The target is Immunity protein 53 from Paenibacillus.

Target sequence: MDYENIKRIEASVWGYFGSSYNVEVDLLNGKVIWSEGLYKVSEYVKQADTESMNTFIYGINNCRILNWEKNYNNLNILDGTHWSLKIELDDRIIEKSGSNAYPNEWEKFCNIIQKLTGKPFD

Starting minibinder sequence: MKILSVEERTREKDGIPYLELVATVLIDGEKNESIVKMPFNPGIPTEEQKKELEESFEKFIEDLN

This is the structural model for those sequences.
Amino acid sequence: MDYENIKRIEASVWGYFGSSYNVEVDLLNGKVIWSEGLYKVSEYVKQADTESMNTFIYGINNCRILNWEKNYNNLNILDGTHWSLKIELDDRIIEKSGSNAYPNEWEKFCNIIQKLTGKPFD
Amino acid sequence: MKILSVEERTREKDGIPYLELVATVLIDGEKNESIVKMPFNPGIPTEEQKKELEESFEKFIEDLN
Repeated sequence: MDYENIKRIEASVWGYFGSSYNVEVDLLNGKVIWSEGLYKVSEYVKQADTESMNTFIYGINNCRILNWEKNYNNLNILDGTHWSLKIELDDRIIEKSGSNAYPNEWEKFCNIIQKLTGKPFD
Repeated sequence: MKILSVEERTREKDGIPYLELVATVLIDGEKNESIVKMPFNPGIPTEEQKKELEESFEKFIEDLN
């Protein structure tokens, strides 16, 4: 798989009753942007060191995010949680999303994001 | 954490103007940024909008632990 070719990841989770979170990770430059909110936005921008970035890369490899389905939908829930994942590689962009349905590794992925940012992502 | 500076500024994203308060903070020897922002109607941000953002900024800064 092309995990070493990933240049940037953007992930979001939001819902009608939940918090709204967005994370951008620039794997080439180590820049990480976490944000919360839709109207008023709180944003935290940090530089991740090489060790933290390598831990993050190892984590997303173990979550097998490149192998997740393009869409996960639970049609039995009217209001709930949505998520999106954008993976930018050297030669293509992969987009995945879900509505009240998740890959098996979703919680592990959220924990990896939270470890990188020090901020909530759930 | 040590706050090194605070800047009030306006920015635009996708044609929408935002009022921003930006703190440059020092955490474990590294400079990071903590930002609160909100959109405002075309024109100049009002004093009420500035106060609302300042209150959100103070809360966000307090939560940086």

Every structure and outcome here is computed rather than measured, with each effect judged by comparing predicted interfaces.

Q: In the binder's third strand, Asn32 lies against the target. What happens when N32A cuts it back to a methyl group?

A: The edit is predicted to be very damaging. Asn32 hydrogen-bonds to the target's Tyr44 and rests against both Tyr44 and Lys46, whereas the alanine variant has no reliable placement on the target. The amide and its reach probably help anchor this end of the strand, so Asn32 stays.

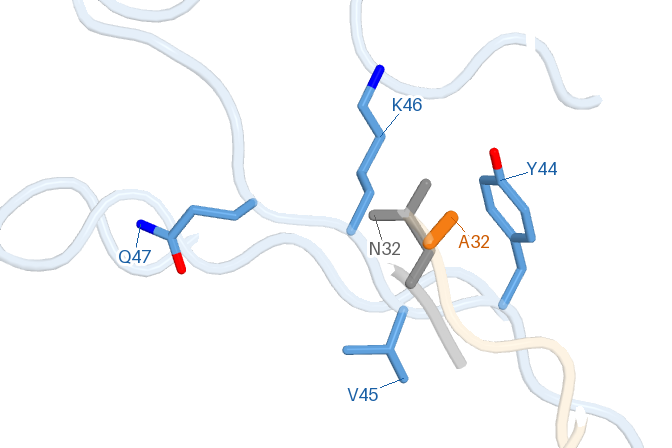
N32A beside the target's Tyr44, Val45, Lys46 and Gln47, with the old side chain in gray, the new one in orange and target residues in blue. Dashes in these pictures mark polar contacts in a single prediction; the description keeps to bonds found in a majority of the models.

Q: On the binder's helix, S56Q swaps a short polar side chain for a longer one. How does it compare with the starting design?

A: It underperforms by a wide margin in silico. Ser56 hydrogen-bonds to the target's Lys40, and with glutamine the complex becomes uncertain. Glutamine can also accept a hydrogen bond, but a neutral group on a long, flexible arm may hold the lysine poorly.

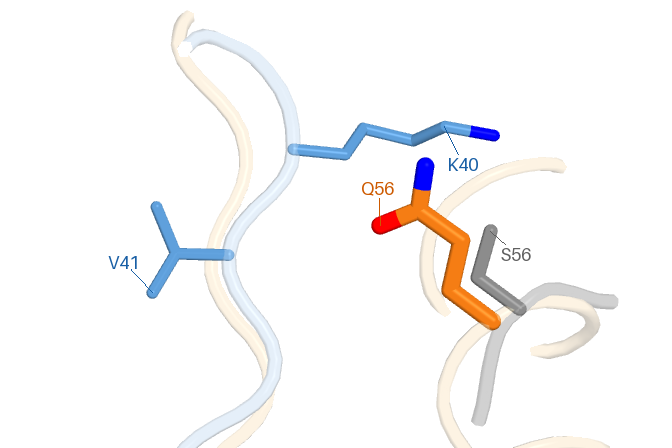
S56Q, overlaid on the earlier design's pose, near the target's Lys40 and Val41.

Q: What if the same position gets smaller, with S56A?

A: This is also a large predicted loss. Alanine lacks the hydroxyl that bonds to the target's Lys40, and no convincing binding mode emerges. Since alanine should fit wherever serine does, the missing polar interaction is the likelier cause.

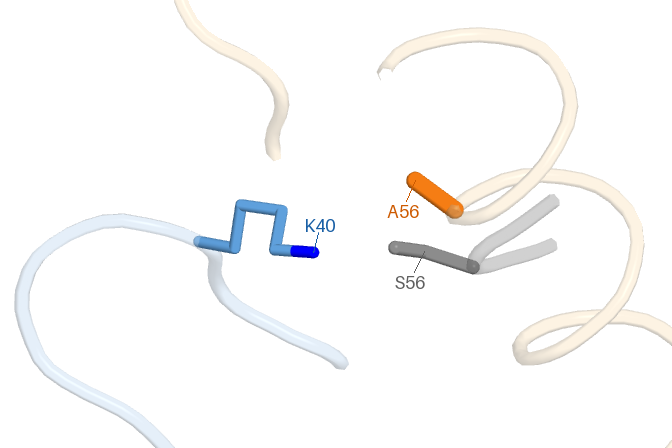
S56A, overlaid on the earlier design's pose, with the target's Lys40.

Q: Valine is common in strands. What does K37V do in the binder's third strand?

A: Predicted affinity is far lower. Lys37 pairs its backbone with the target's Val41, lies against that residue and forms a salt bridge with the target's Glu43. The valine variant cannot be placed with confidence. Valine could make the same backbone bond, which suggests that lysine's charge or length is what matters.

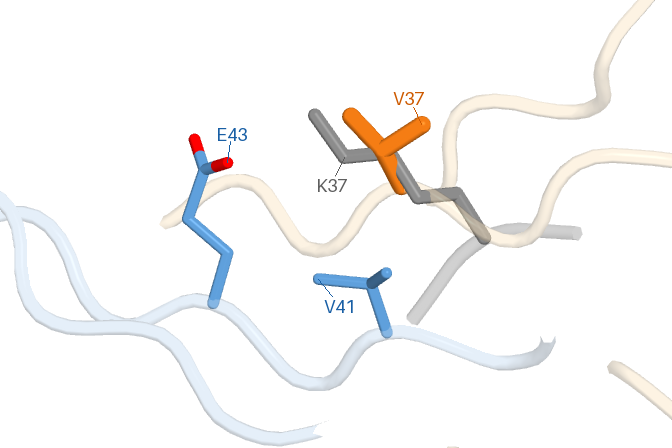
K37V, overlaid on the earlier design's pose, with the target's Val41 and Glu43.

Q: S34A removes a hydroxyl from the middle of that strand. How does this variant fare?

A: It far outperforms the starting design in silico. Ser34 only grazes the target's Glu43 and Tyr44, and Ala34 only grazes Glu43, so the contacts do not explain the gain. Perhaps a small nonpolar group suits a confined spot where a hydroxyl has no good partner. S34A is carried forward in the best design so far.

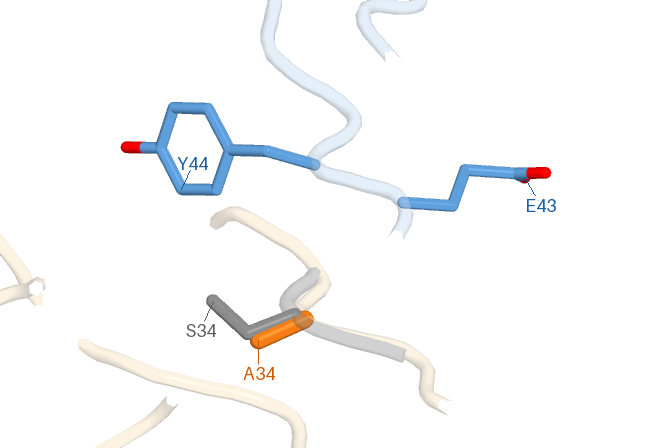
S34A with the target's Glu43 and Tyr44.

Q: In the binder's second strand, V25I adds one carbon. What is the effect?

A: The edit is predicted to be tolerated, with no clear change. Val25 has no consistent contact with the target, and isoleucine just brushes the target's Tyr44. That touch seems too light to matter, and Val25 is retained.

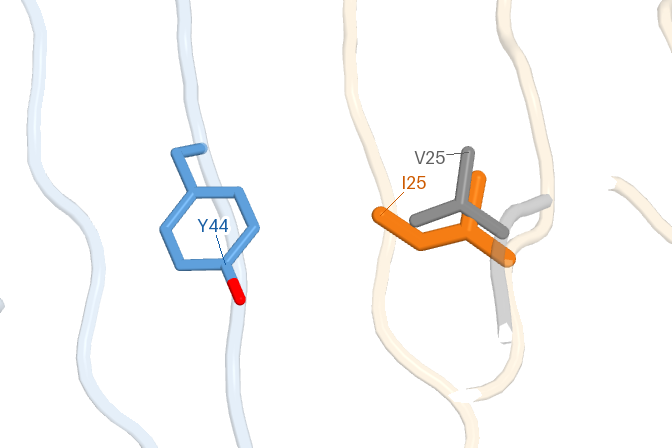
V25I with the target's Tyr44.

Q: The binder's Ile35 sits across from the target's Glu43. What comes of putting a positive charge there with I35K?

A: The variant underperforms the best design so far in silico. Lys35 keeps isoleucine's backbone hydrogen bond and packing with Glu43 and adds a salt bridge to it. However, the binder's Lys37 loses its own bridge to Glu43, and the binder's Glu33 now lies close to that like-charged residue. The new lysine appears to displace an existing interaction while bringing some repulsion, and it is not kept.

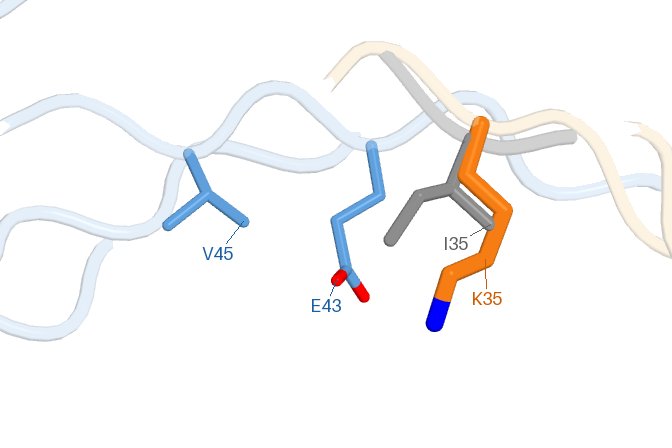
I35K with the target's Glu43 and Val45.

Q: How about a large aromatic side chain at that position, I35W?

A: The predicted loss is large. Isoleucine packs against the target's Glu43 while their backbones pair, but tryptophan leaves the binder without a dependable docking position. Taken with the lysine result, this suggests that a compact, beta-branched residue best supports the strand pairing here.

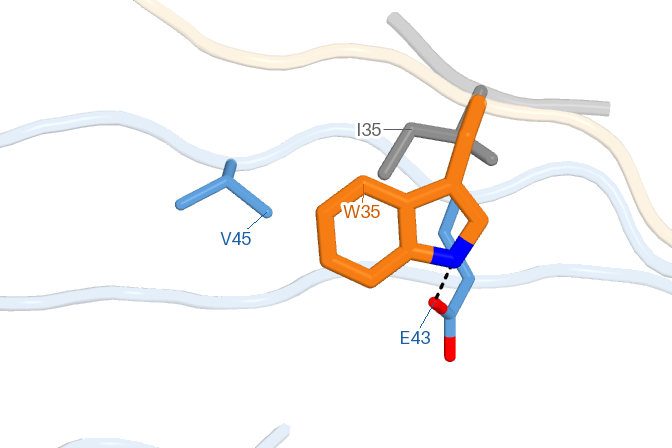
I35W with the target's Glu43 and Val45.

Q: Q49E adds a negative charge to the binder's helix. Which way does the prediction go?

A: Predicted affinity stays about level. Neither Gln49 nor Glu49 makes lasting contact with the target. Elsewhere, the binder's Met38 loses its packing against the target's Tyr39, and the binder's Ser56 loses its hydrogen bond to the target's Lys40, without evident cost. The edit is not carried forward.

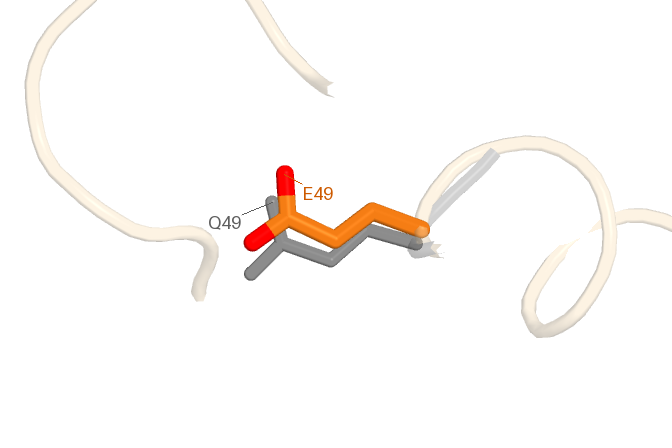
Q49E, with no target residue close enough to be drawn.

Q: Near the start of the binder's third strand, E30H removes a negative charge. What follows?

A: The edit is neutral in silico. Glu30 only skims the target's Gln47, and histidine finds no regular partner. The position seems peripheral to the interface, and the best design so far keeps Glu30.

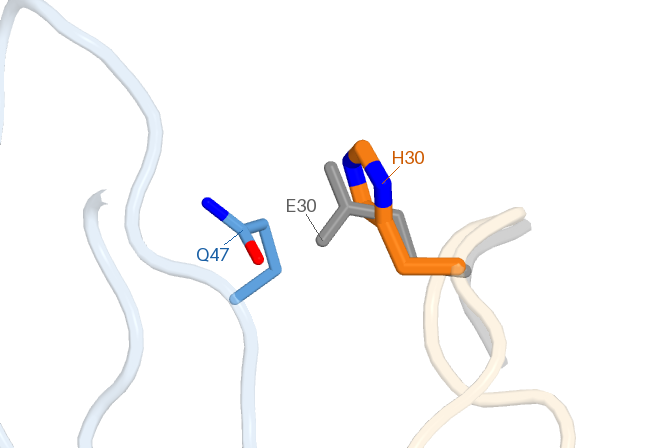
E30H with the target's Gln47.

Q: The binder's Val36 faces a target serine. What happens when V36H makes it polar?

A: This is predicted to be strongly damaging. Valine sits against the target's Ser42, while histidine hydrogen-bonds to Ser42 and to the backbone of the target's Val41. The binder's Met38 also loses contact with the target's Tyr39. The new bonds apparently fail to repay the lost packing and the cost of taking a polar ring out of water.

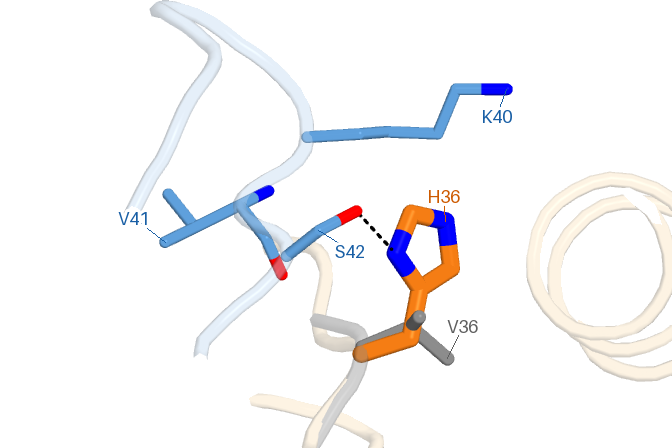
V36H with the target's Lys40, Val41 and Ser42.

Q: On the binder's helix, E52Q keeps the side chain's shape but drops its charge. How does it do?

A: Predicted affinity is much lower. Glu52 lies along the target's Lys40 and forms a salt bridge with it, whereas Gln52 holds no stable target contact. The binder's Met38 also comes away from the target's Tyr39 and Lys40, and its Ile35 stops packing against the target's Glu43.

New packing of the binder's Lys37 and Leu64 against the target's Glu43 and Lys119, respectively, does not compensate, and the binder's Glu30 ends up near the like-charged target Asp49. Such widespread shifts suggest that the salt bridge helps seat the whole binder.

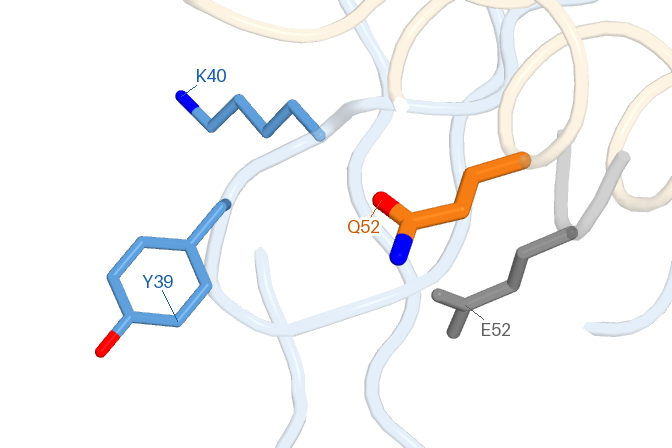
E52Q with the target's Tyr39 and Lys40.

Q: Back in the binder's third strand, what does A34N do?

A: It brings a large predicted loss. Ala34 has only glancing contact with the target's Glu43, yet with asparagine no trustworthy complex is predicted. Alanine has now done better than both serine and asparagine, so this position probably favors a small nonpolar group.

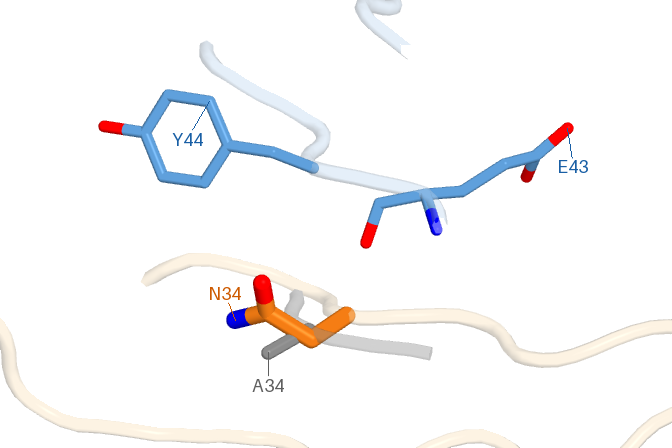
A34N with the target's Glu43 and Tyr44.

Q: I61L exchanges one hydrophobic isomer for another in the binder's helix. What is the result?

A: The edit is predicted to be advantageous. Neither residue contacts the target consistently, so direct contacts offer no explanation. Leucine generally suits helices better than isoleucine and may steady the segment carrying the binder's Phe60 and Leu64, which do meet the target. I61L joins S34A in the best design so far.

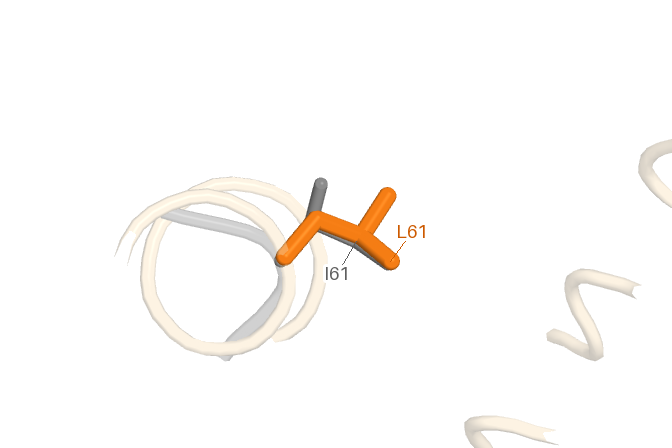
I61L, with no target residue near enough to be shown.

Q: E54L puts another leucine into that helix. How does it compare?

A: It performs about the same in silico as the best design so far. Position 54 does not engage the target as either glutamate or leucine. Both residues suit helices, which may be why little changes, and Glu54 stays.

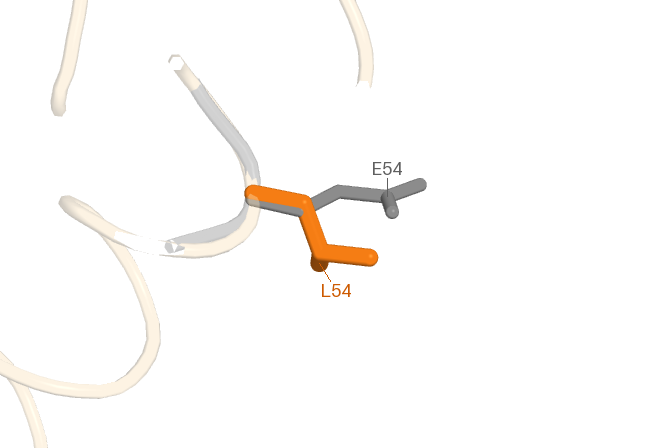
E54L, with no target residue close enough to be drawn.

Q: In a binder loop, D14N turns an acid into its amide. What does that do?

A: There is no clear predicted gain or loss. Neither Asp14 nor Asn14 has a persistent contact with the target, so this charge probably contributes little to the interface. The edit is left behind.

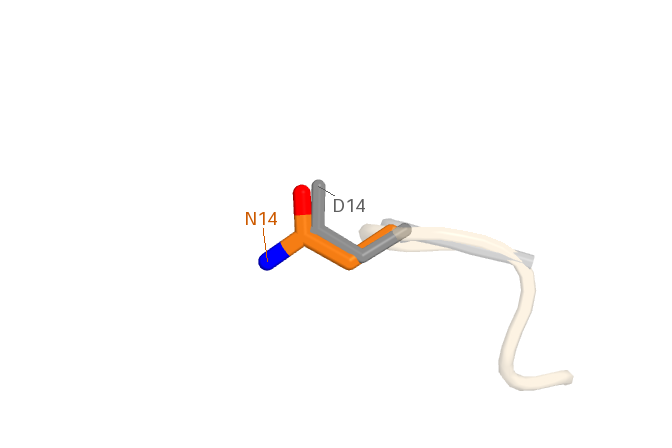
D14N, with no target residue near enough to be shown.

Q: E33P places a rigid residue in the binder's third strand. How does the variant fare?

A: It underperforms severely in silico. Glu33 rests against the target's Val45 and shares a backbone hydrogen bond with it, while the proline variant has no well-defined position on the target. Proline lacks a backbone NH and tends to distort strands, so it probably disrupts the pairing.

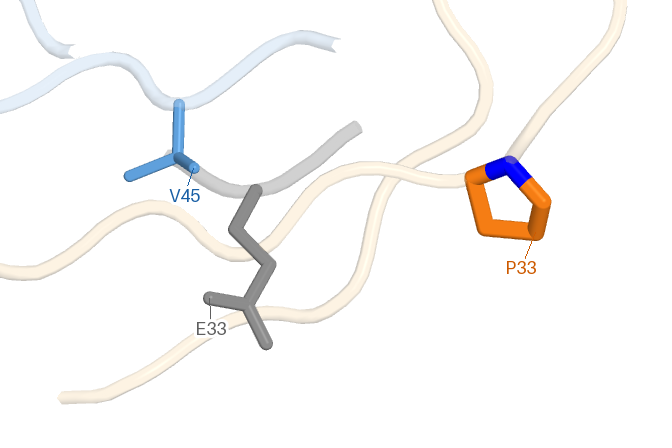
E33P, overlaid on the earlier design's pose, with the target's Val45.

Q: With Leu61 now in the binder, what does A34N do this time?

A: Predicted affinity is again far lower. Alanine's faint contact with the target's Glu43 gives way to an uncertain complex. The preference for alanine over asparagine thus holds with either residue at position 61, and Ala34 stays.

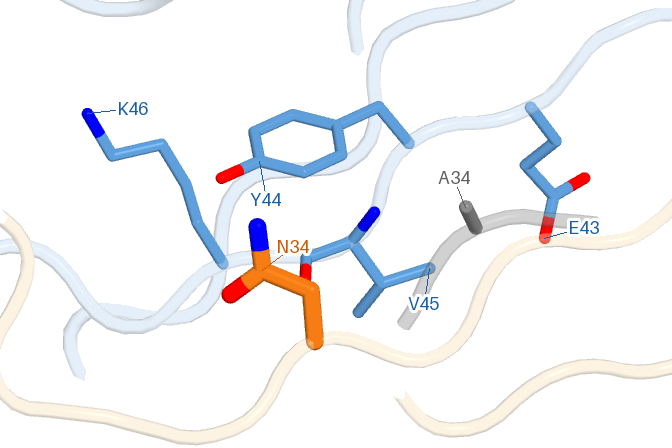
A34N, overlaid on the earlier design's pose, with the target's Glu43, Tyr44, Val45 and Lys46.

Q: S56E puts an acid on the binder's helix opposite the target's Lys40. What is the outcome?

A: The edit is predicted to be tolerated, with no clear gain, and is not kept. In the best design so far, Ser56 both hydrogen-bonds to Lys40 and packs against it. Glutamate keeps the packing and makes a salt bridge instead. Its charge may secure the lysine in a way that glutamine and alanine cannot, although those variants lack S34A and I61L, so the comparison is imperfect.

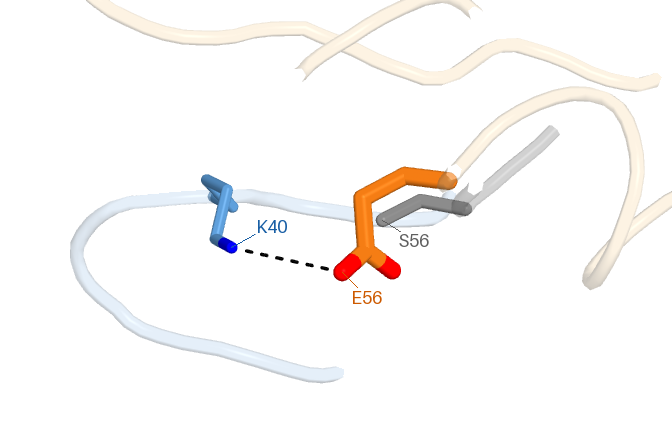
S56E with the target's Lys40.

The best design overall carries S34A and I61L. It far outperforms the starting design in silico, and its interface is predicted with confidence.

Final sequence: MKILSVEERTREKDGIPYLELVATVLIDGEKNEAIVKMPFNPGIPTEEQKKELEESFEKFLEDLN

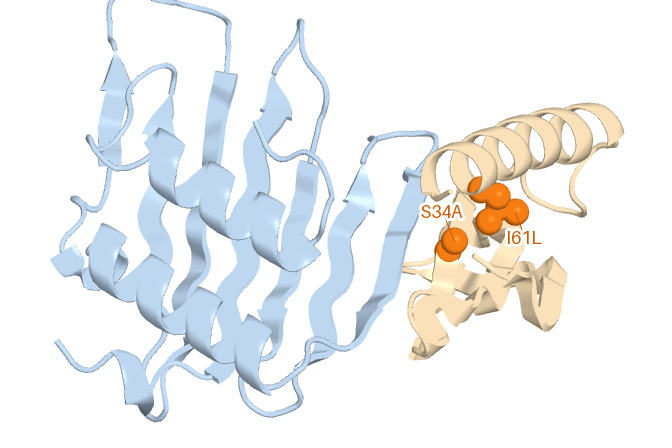
The final complex, with the target in pale blue, the binder in pale orange and the side chains changed by S34A and I61L as orange spheres.

The predictions favor a binder that lays a strand alongside the target's, with the backbones of binder residues 33, 35 and 37 bonded to the target's Val45, Glu43 and Val41. Along that strand, they favor asparagine at 32 to hydrogen-bond with the target's Tyr44, a small nonpolar alanine at 34, compact beta-branched residues at 35 and 36, and lysine at 37 to pair with the target's Glu43.

On the binder's helix, they favor surrounding the target's Lys40 with an acid at 52 and serine or glutamate at 56, with the binder's Leu53 also packing against it in the final design. Leucine is preferred to isoleucine at 61, apparently for indirect reasons. Further packing comes from positions that no variant tests: the binder's Met38 and Pro39 against the target's Tyr39, its Phe60 against the target's Trp34, Ser42 and Glu43, and its Ile27 and Leu64 against the target's Tyr44.

The predictions disfavor proline at 33, asparagine at 34, bulky rings at 35 or 36, a competing lysine at 35, glutamine at 56, and removal of the hydrogen-bonding group or charge at 32, 37, 52 or 56. In these variants, an added hydrogen bond or salt bridge brings no predicted gain, and preserving the existing fit appears to matter more.